# Shaping a minibinder against a four-helix bundle

Our starting design was a helical minibinder of 92 residues, which laid its first and fifth helices against a four-helix bundle protein from Wenzhouxiangella sp. AB-CW3. Every structure here was predicted, and every verdict on binding was inferred from those predictions, with nothing measured.

Here is the target: MTVWKEGVSLAADICRLTRHFPRQVQFGLGLQMQRSAISVPSNIAEGAARGSEKELLRFLKISRGSLMELDTQIRIASEIELFDQPETLLERIRVQNAKLNALIQTQKAKLL

And here is the starting binder: DEFDEEDFDALQEAMAEFLDAVADGDEEAIEKAANELGSSFSSLASSSYSSSLSDSSDFSSDAKTAFKGAANGDLKGFAKFIKLFDKLLDAI

Folding the sequences together gives this model.
């Protein structure tokens, strides 16, 4: 599942990014960003593992929520100058979100 | 103190390397990274007085199981492993 693999790769990059934050920020915003980023592929995997279309749809929506939390956290981190040039990372999130939304719409159609 | 910052840094690096290996689908890299992640978790648990880390011996085994499943397209083990990692983050 491509969206899952891309989510795993994004989570790895977030873990690397947050290591460079000041130590006290690492234990606050840094950990929150890691949790949000890891939750994206984790919830996709949970939904796929449940074996029903209803459960898959439910967990895909949870994953989308985590992705939007991460979007906000990246914008906050950039605004307070924890890292430069968030545009590439935000574009990756936009693409990931578009793929996740397409998958959600496909699952909704199956349940009609 | 309740944990060693160097142990925490090692855990963060090991997690990033594990996630990269999983995304690449490189089975040998995944196994190596899972072993290193388990070792980093055990080191952090030994330097911490948190009771939620007392089950550190099973973490490496669960990481290897999750990795084997993910490498074969079975995402159930990965989901379980990530929940265990999330518990670790809550403990620290």

At one end of the site, binder F3 and F8 met target F27. From there, helix 1 ran past target R23, R19 and R16, answering them with acidic side chains, and brought its L19 and V22 to the patch around target W4, V8 and A12. Helix 5 set L75 and F78 against target W4, covered target I38 with I82 and F85, and formed salt bridges with target R35 and E46.

A script chose the substitutions. Each variant was built from, and compared with, the best design so far, which I'll call the parent.

## The tryptophan and the middle of helix 1

Introduce A70V, and what the prediction gave was no real shift in binding. In binder helix 4, the alanine had made no consistent contact, whereas the larger valine reached target W4. That added nonpolar contact brought no evident benefit, and the starting design remained the parent.

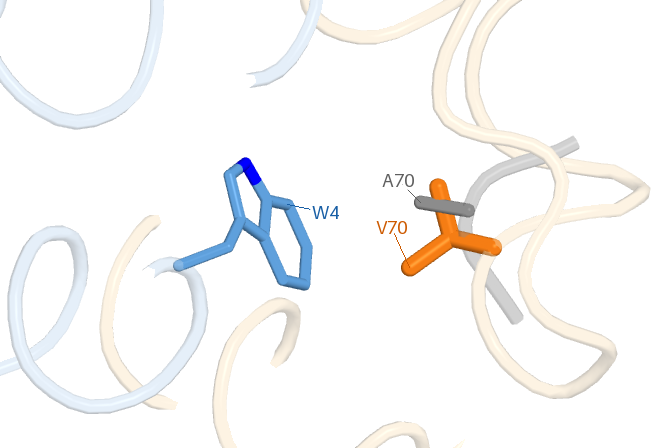
A70V beside target W4, with the old side chain in gray, the new one in orange and the target in blue. Only one of the repeated predictions is pictured each time, with dashes for its possible hydrogen bonds; some don't hold up in repeat predictions, and the text doesn't count them.

Per the model, Q12Y probably lowered affinity for the target. The glutamine, in helix 1, had rested against target R19 and hydrogen-bonded to target Q34. With tyrosine, the binder could not be placed reliably, so we have no new contacts to inspect. Perhaps the rigid ring fitted poorly where a flexible amide had served.

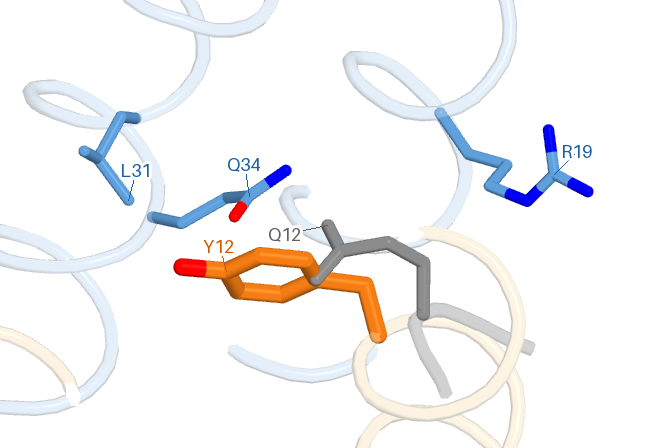
Q12Y with target R19, L31 and Q34.

Bearing the Q12E and L75M substitutions, the binder was predicted to bind less strongly. The glutamate kept the glutamine's contacts with target R19 and Q34. In helix 5, the methionine kept the leucine's contacts with target W4 and A45 and added A48. Elsewhere, though, binder F8 lost target L31, and binder F78 lost target V8. That loosening may explain the decline, but we cannot assign it to either substitution.

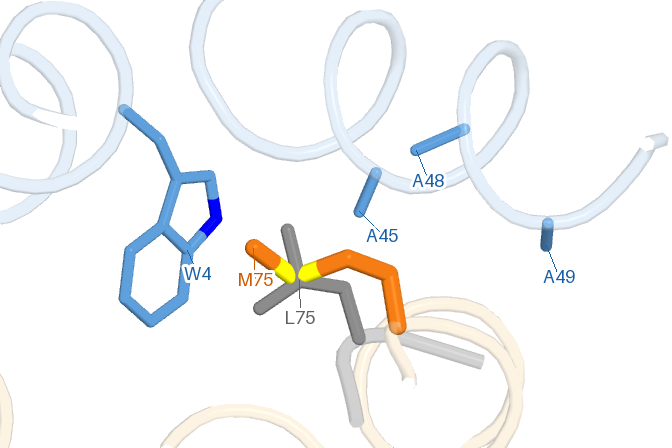
L75M with target W4, A45, A48 and A49.

The modeled interaction of the variant with E13I and L19R lost a great deal of strength against the parent. In helix 1, E13 had formed a salt bridge with target R19, and L19 had nestled against target V8, A11 and A12. The variant had no trustworthy placement. Forcing a charge onto that nonpolar patch was plausibly costly, although removing the acid may also have mattered.

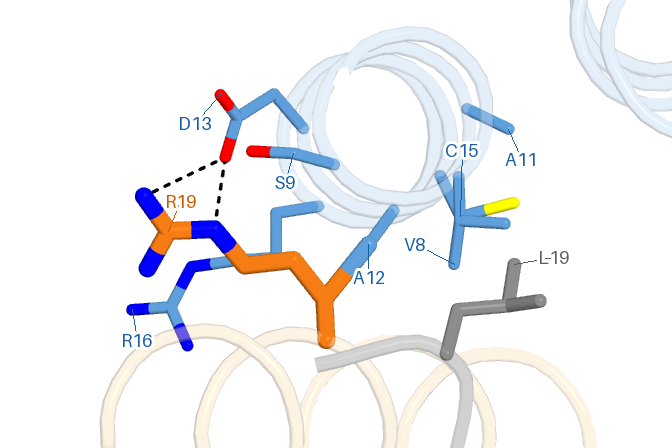
L19R amid target residues including V8, A11 and A12.

## Around the target's arginines

What was modeled next was L89S, still on the starting design, and it appeared to enhance binding. The leucine, late in helix 5, had leaned on target L31, while the serine made no lasting contact in this variant. A small polar residue may suit this edge of the site, but the contacts do not explain the gain. This variant became the parent.

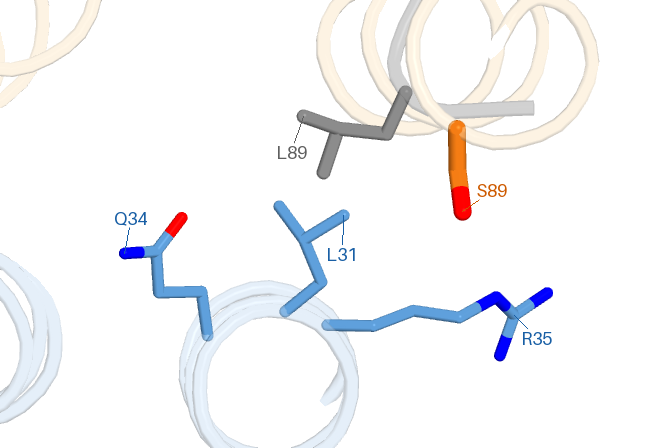
L89S with target L31, Q34 and R35.

Add A16I, and the result was an improvement in predicted binding. Midway along helix 1, the alanine had touched only target R16, whereas the isoleucine reached C15, R16 and R19. Arginine has a hydrocarbon stalk beneath its charged tip, and a larger nonpolar residue probably made better use of those stalks and the neighboring cysteine. A16I was carried forward alongside L89S.

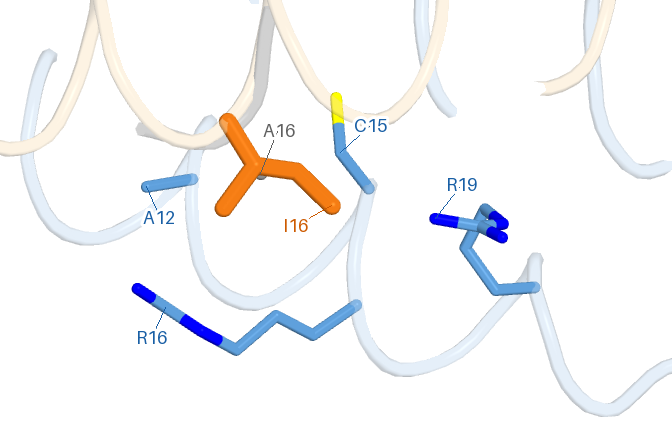
A16I with target A12, C15, R16 and R19.

According to the model, D9N together with A23V probably reduced affinity. Early in helix 1, the neutral asparagine gave up the aspartate's salt bridge to target R23 and found no stable replacement. At the other end, the valine met target V8 and S9 just as the alanine had. The missing charge pair is a tempting explanation, but extra bulk at position 23 could have contributed.

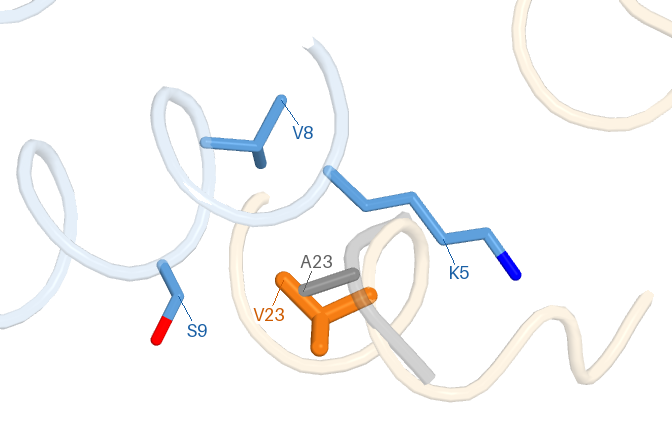
A23V with target K5, V8 and S9.

Carrying E5A, the binder held the target with about the same predicted strength. The glutamate, at the start of helix 1, had lain against target R23 and formed a salt bridge with it, whereas the alanine only grazed it. Binder I92 also lost contact with target L31. This bridge seemed dispensable, perhaps because binder D9 could pair with the same arginine. The parent kept E5.

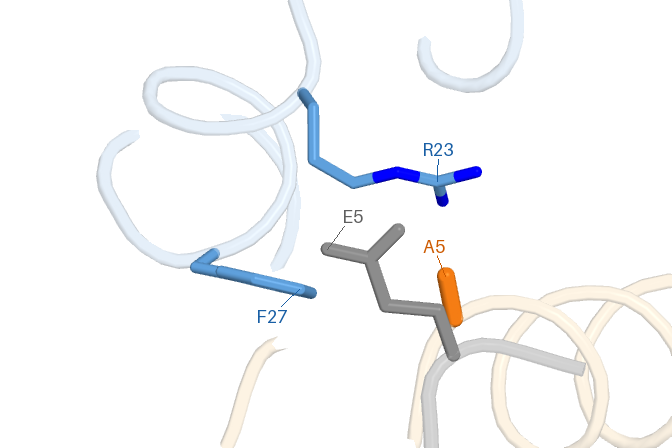
E5A with target R23 and F27.

## The end of helix 1 and the adjoining loop

The computed interaction of the A23M variant was weaker than the parent's. The methionine retained the alanine's contacts with target V8 and S9 and extended to K5, so touching more of the target did not help. Both variants that enlarged this position fared worse, which suggests a preference for a small side chain, though only this one tested the position alone.

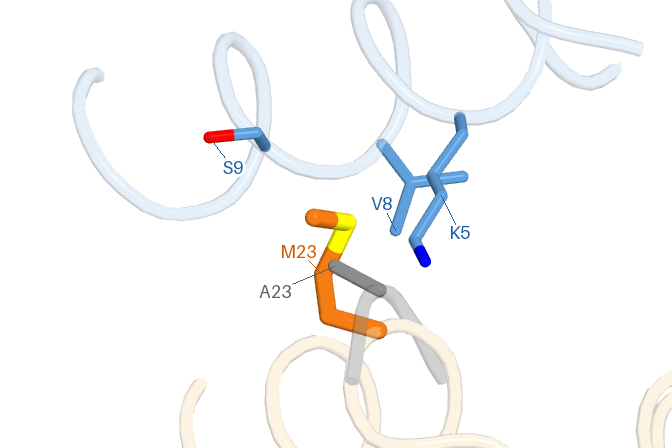
A23M with target K5, V8 and S9.

Next came G25D, which appeared to leave modeled binding essentially unaffected. The glycine, in the loop after helix 1, had no regular partner on the target, and the aspartate just brushed target K5. Opposite charges that meet only glancingly, with water around them, often contribute little, and that may have been the case here. The glycine stayed.

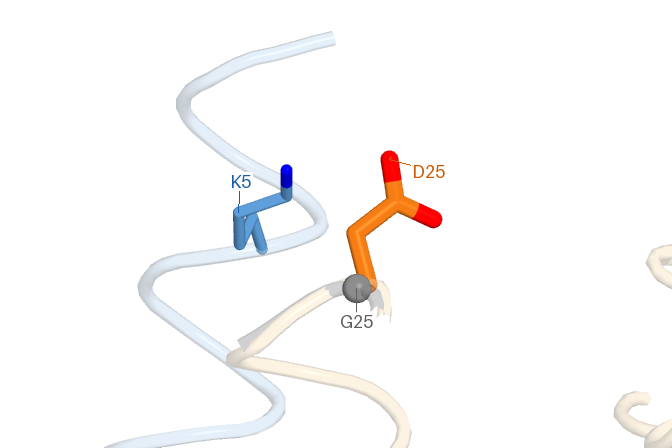
G25D with target K5.

## Helix 5 and its surroundings

Bring in A79V and I92L, and what came out was no appreciable change in predicted binding. In helix 5, the valine touched target E46, as the alanine had. At the binder's C-terminus, the leucine kept the isoleucine's contact with target L31 but lost F27. These conservative substitutions seemed tolerated together, and neither was adopted.

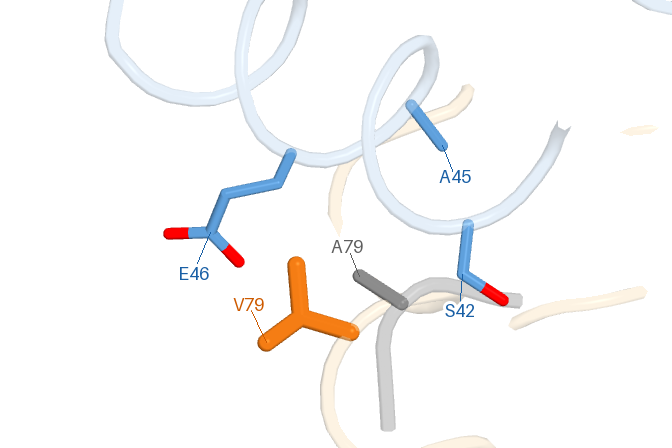
A79V with target S42, A45 and E46.

Per the model, M15I with I82G probably boosted affinity. In helix 1, M15 had skimmed target C15, Q34 and I38, and the isoleucine skimmed only C15 and I38. The change in helix 5 was more drastic: I82 had pressed against target R35, I38, S39 and S42, while the glycine scarcely reached I38 and S42.

Meanwhile, two salt bridges seen in the starting design returned, joining binder K83 to target E46 and binder D90 to target R35. Glycine usually destabilizes a helix, but removing bulk may have let this one settle more favorably. Neither substitution was tested alone, and both passed into the new parent.

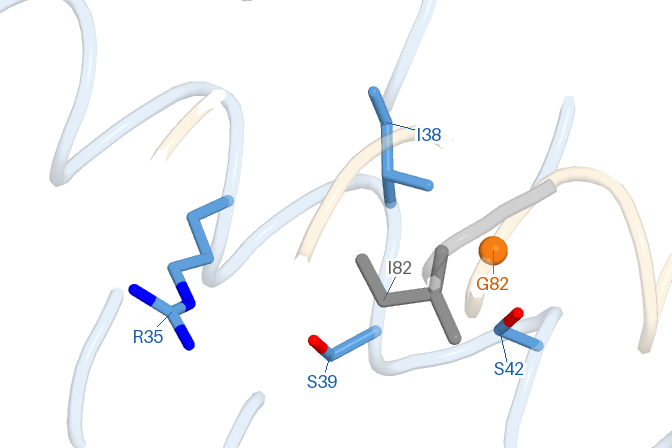
I82G with target R35, I38, S39 and S42.

With G25F and F81M in place, the binder was expected to bind less tightly. The loop glycine had been in faint contact with target K5, and the phenylalanine lay against target W4. In helix 5, F81 had covered target I38, but the methionine also went to W4.

The whole binder shifted. Its F8 gained target Q26 and its F85 gained target V8 and P41, while its L75 lost target W4 and A45 and its F78 lost target V8. The newcomers may have competed for the tryptophan and displaced better packing. Both were dropped.

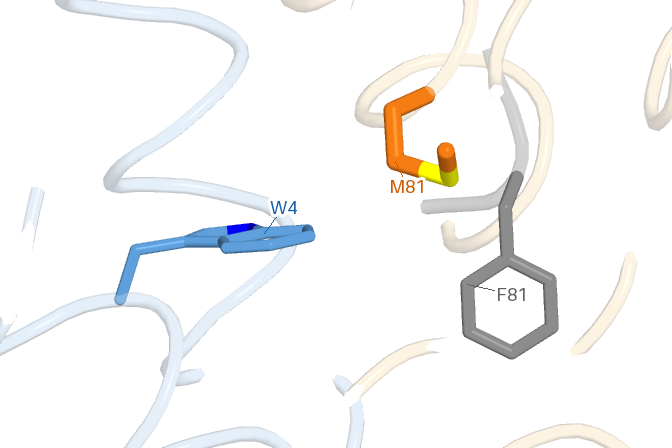
F81M with target W4, the old binder superimposed on the new pose.

The variant combining A10T and A79V roughly matched the parent in computed strength. Position 10, in helix 1, did not engage the target as either alanine or threonine. At position 79, both alanine and valine contacted target A45 and E46. With no new partners, the flat result made sense, and the parent stood.

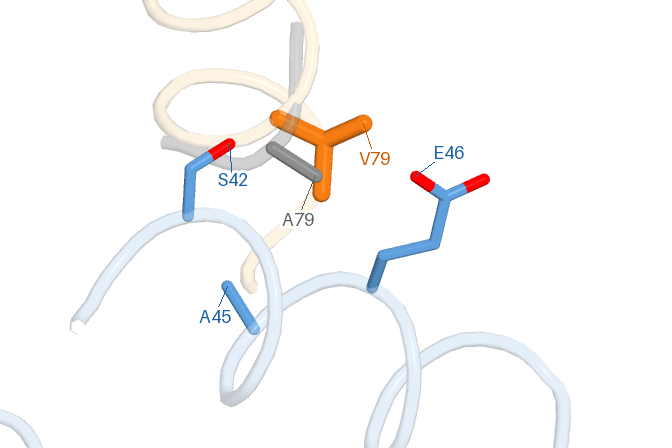
A79V, from the variant also carrying A10T, with target S42, A45 and E46.

What was modeled then was L84T with F85H, and the pair appeared to impair binding. Neither residue at position 84 held a contact with the target. Next door in helix 5, F85 had lain across target Q34, R35 and I38, and the histidine lost R35. A smaller, more polar ring may have covered that surface less well, but threonine could also have weakened the binder's own helix. Neither was kept.

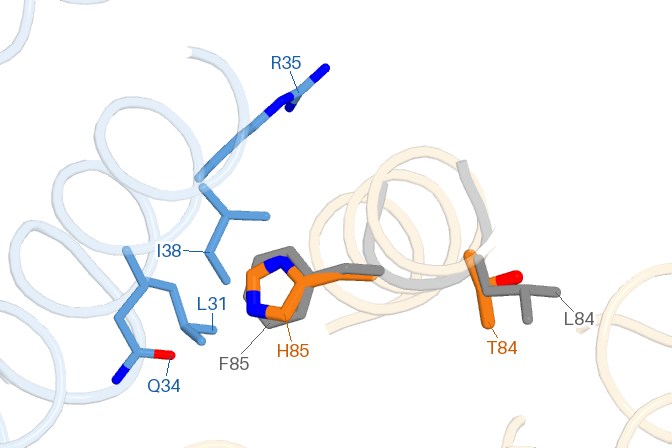
F85H and L84T with target L31, Q34, R35 and I38.

## Helices 3 and 4

Introduce S54K and A70V, and the model returned an improvement in binding. Position 54, in helix 3, had no persistent target contact before or after. In helix 4, the valine lightly touched target W4, where the alanine had no steady partner. These contacts do not account for the gain. Recall that A70V alone had made little difference, but on a different parent, so we cannot simply credit the lysine. Both were carried forward.

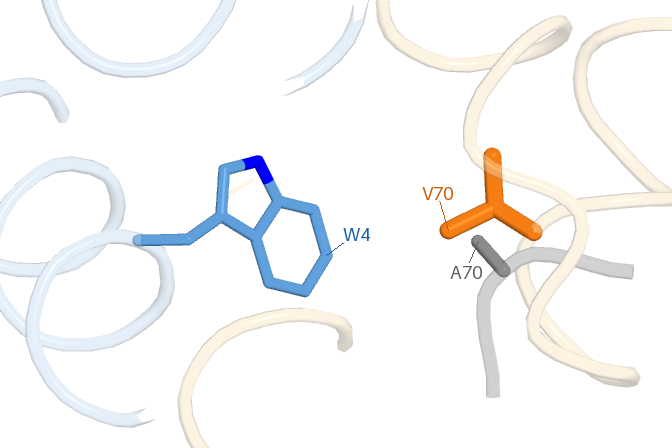
A70V, from the variant also carrying S54K, with target W4.

## The interface as a whole

That variant was the best design overall. It combined M15I, A16I, S54K, A70V, I82G and L89S, had a confidently modeled interface, and was predicted to bind far better than the starting design.

Here is its sequence: DEFDEEDFDALQEAIIEFLDAVADGDEEAIEKAANELGSSFSSLASSSYSSSLKDSSDFSSDAKTAFKGVANGDLKGFAKFGKLFDKLSDAI

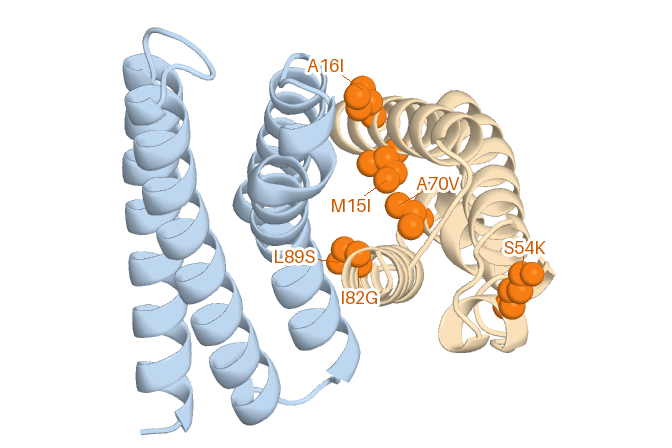
The final complex, with the target in pale blue, the binder in pale orange and the side chains that differ from the start as orange spheres.

So what does this target want? The predictions favored nonpolar cover for the surface around target W4, V8, A12 and A45, supplied by binder L19, V22, L75 and F78. The best design also kept aromatic rings at binder positions 81 and 85 over target I38, and at 3 and 8 against target F27, although several of these positions were never varied.

Along the target's arginines, the predictions favored a mixture: isoleucine at binder position 16 for packing, glutamine at 12 for the hydrogen bond to target Q34, and acids nearby. In the final model, binder D9 paired with target R19 and R23, D20 with target R16, and D86 and D90 with target R35, while binder K83 answered target E46. The acid at binder position 5 seemed optional.

Elsewhere they favored small binder residues: alanine at 23, glycine at 82 when accompanied by isoleucine at 15, and serine at 89, which did contact target L31 in the final model. They argued against tyrosine at 12 and methionine at 23. Less directly, because these changes came in pairs, they also warned against putting a charge at 19, removing the acids at 9 or 13, making the ring at 85 more polar, or crowding target W4 from binder positions 25 and 81.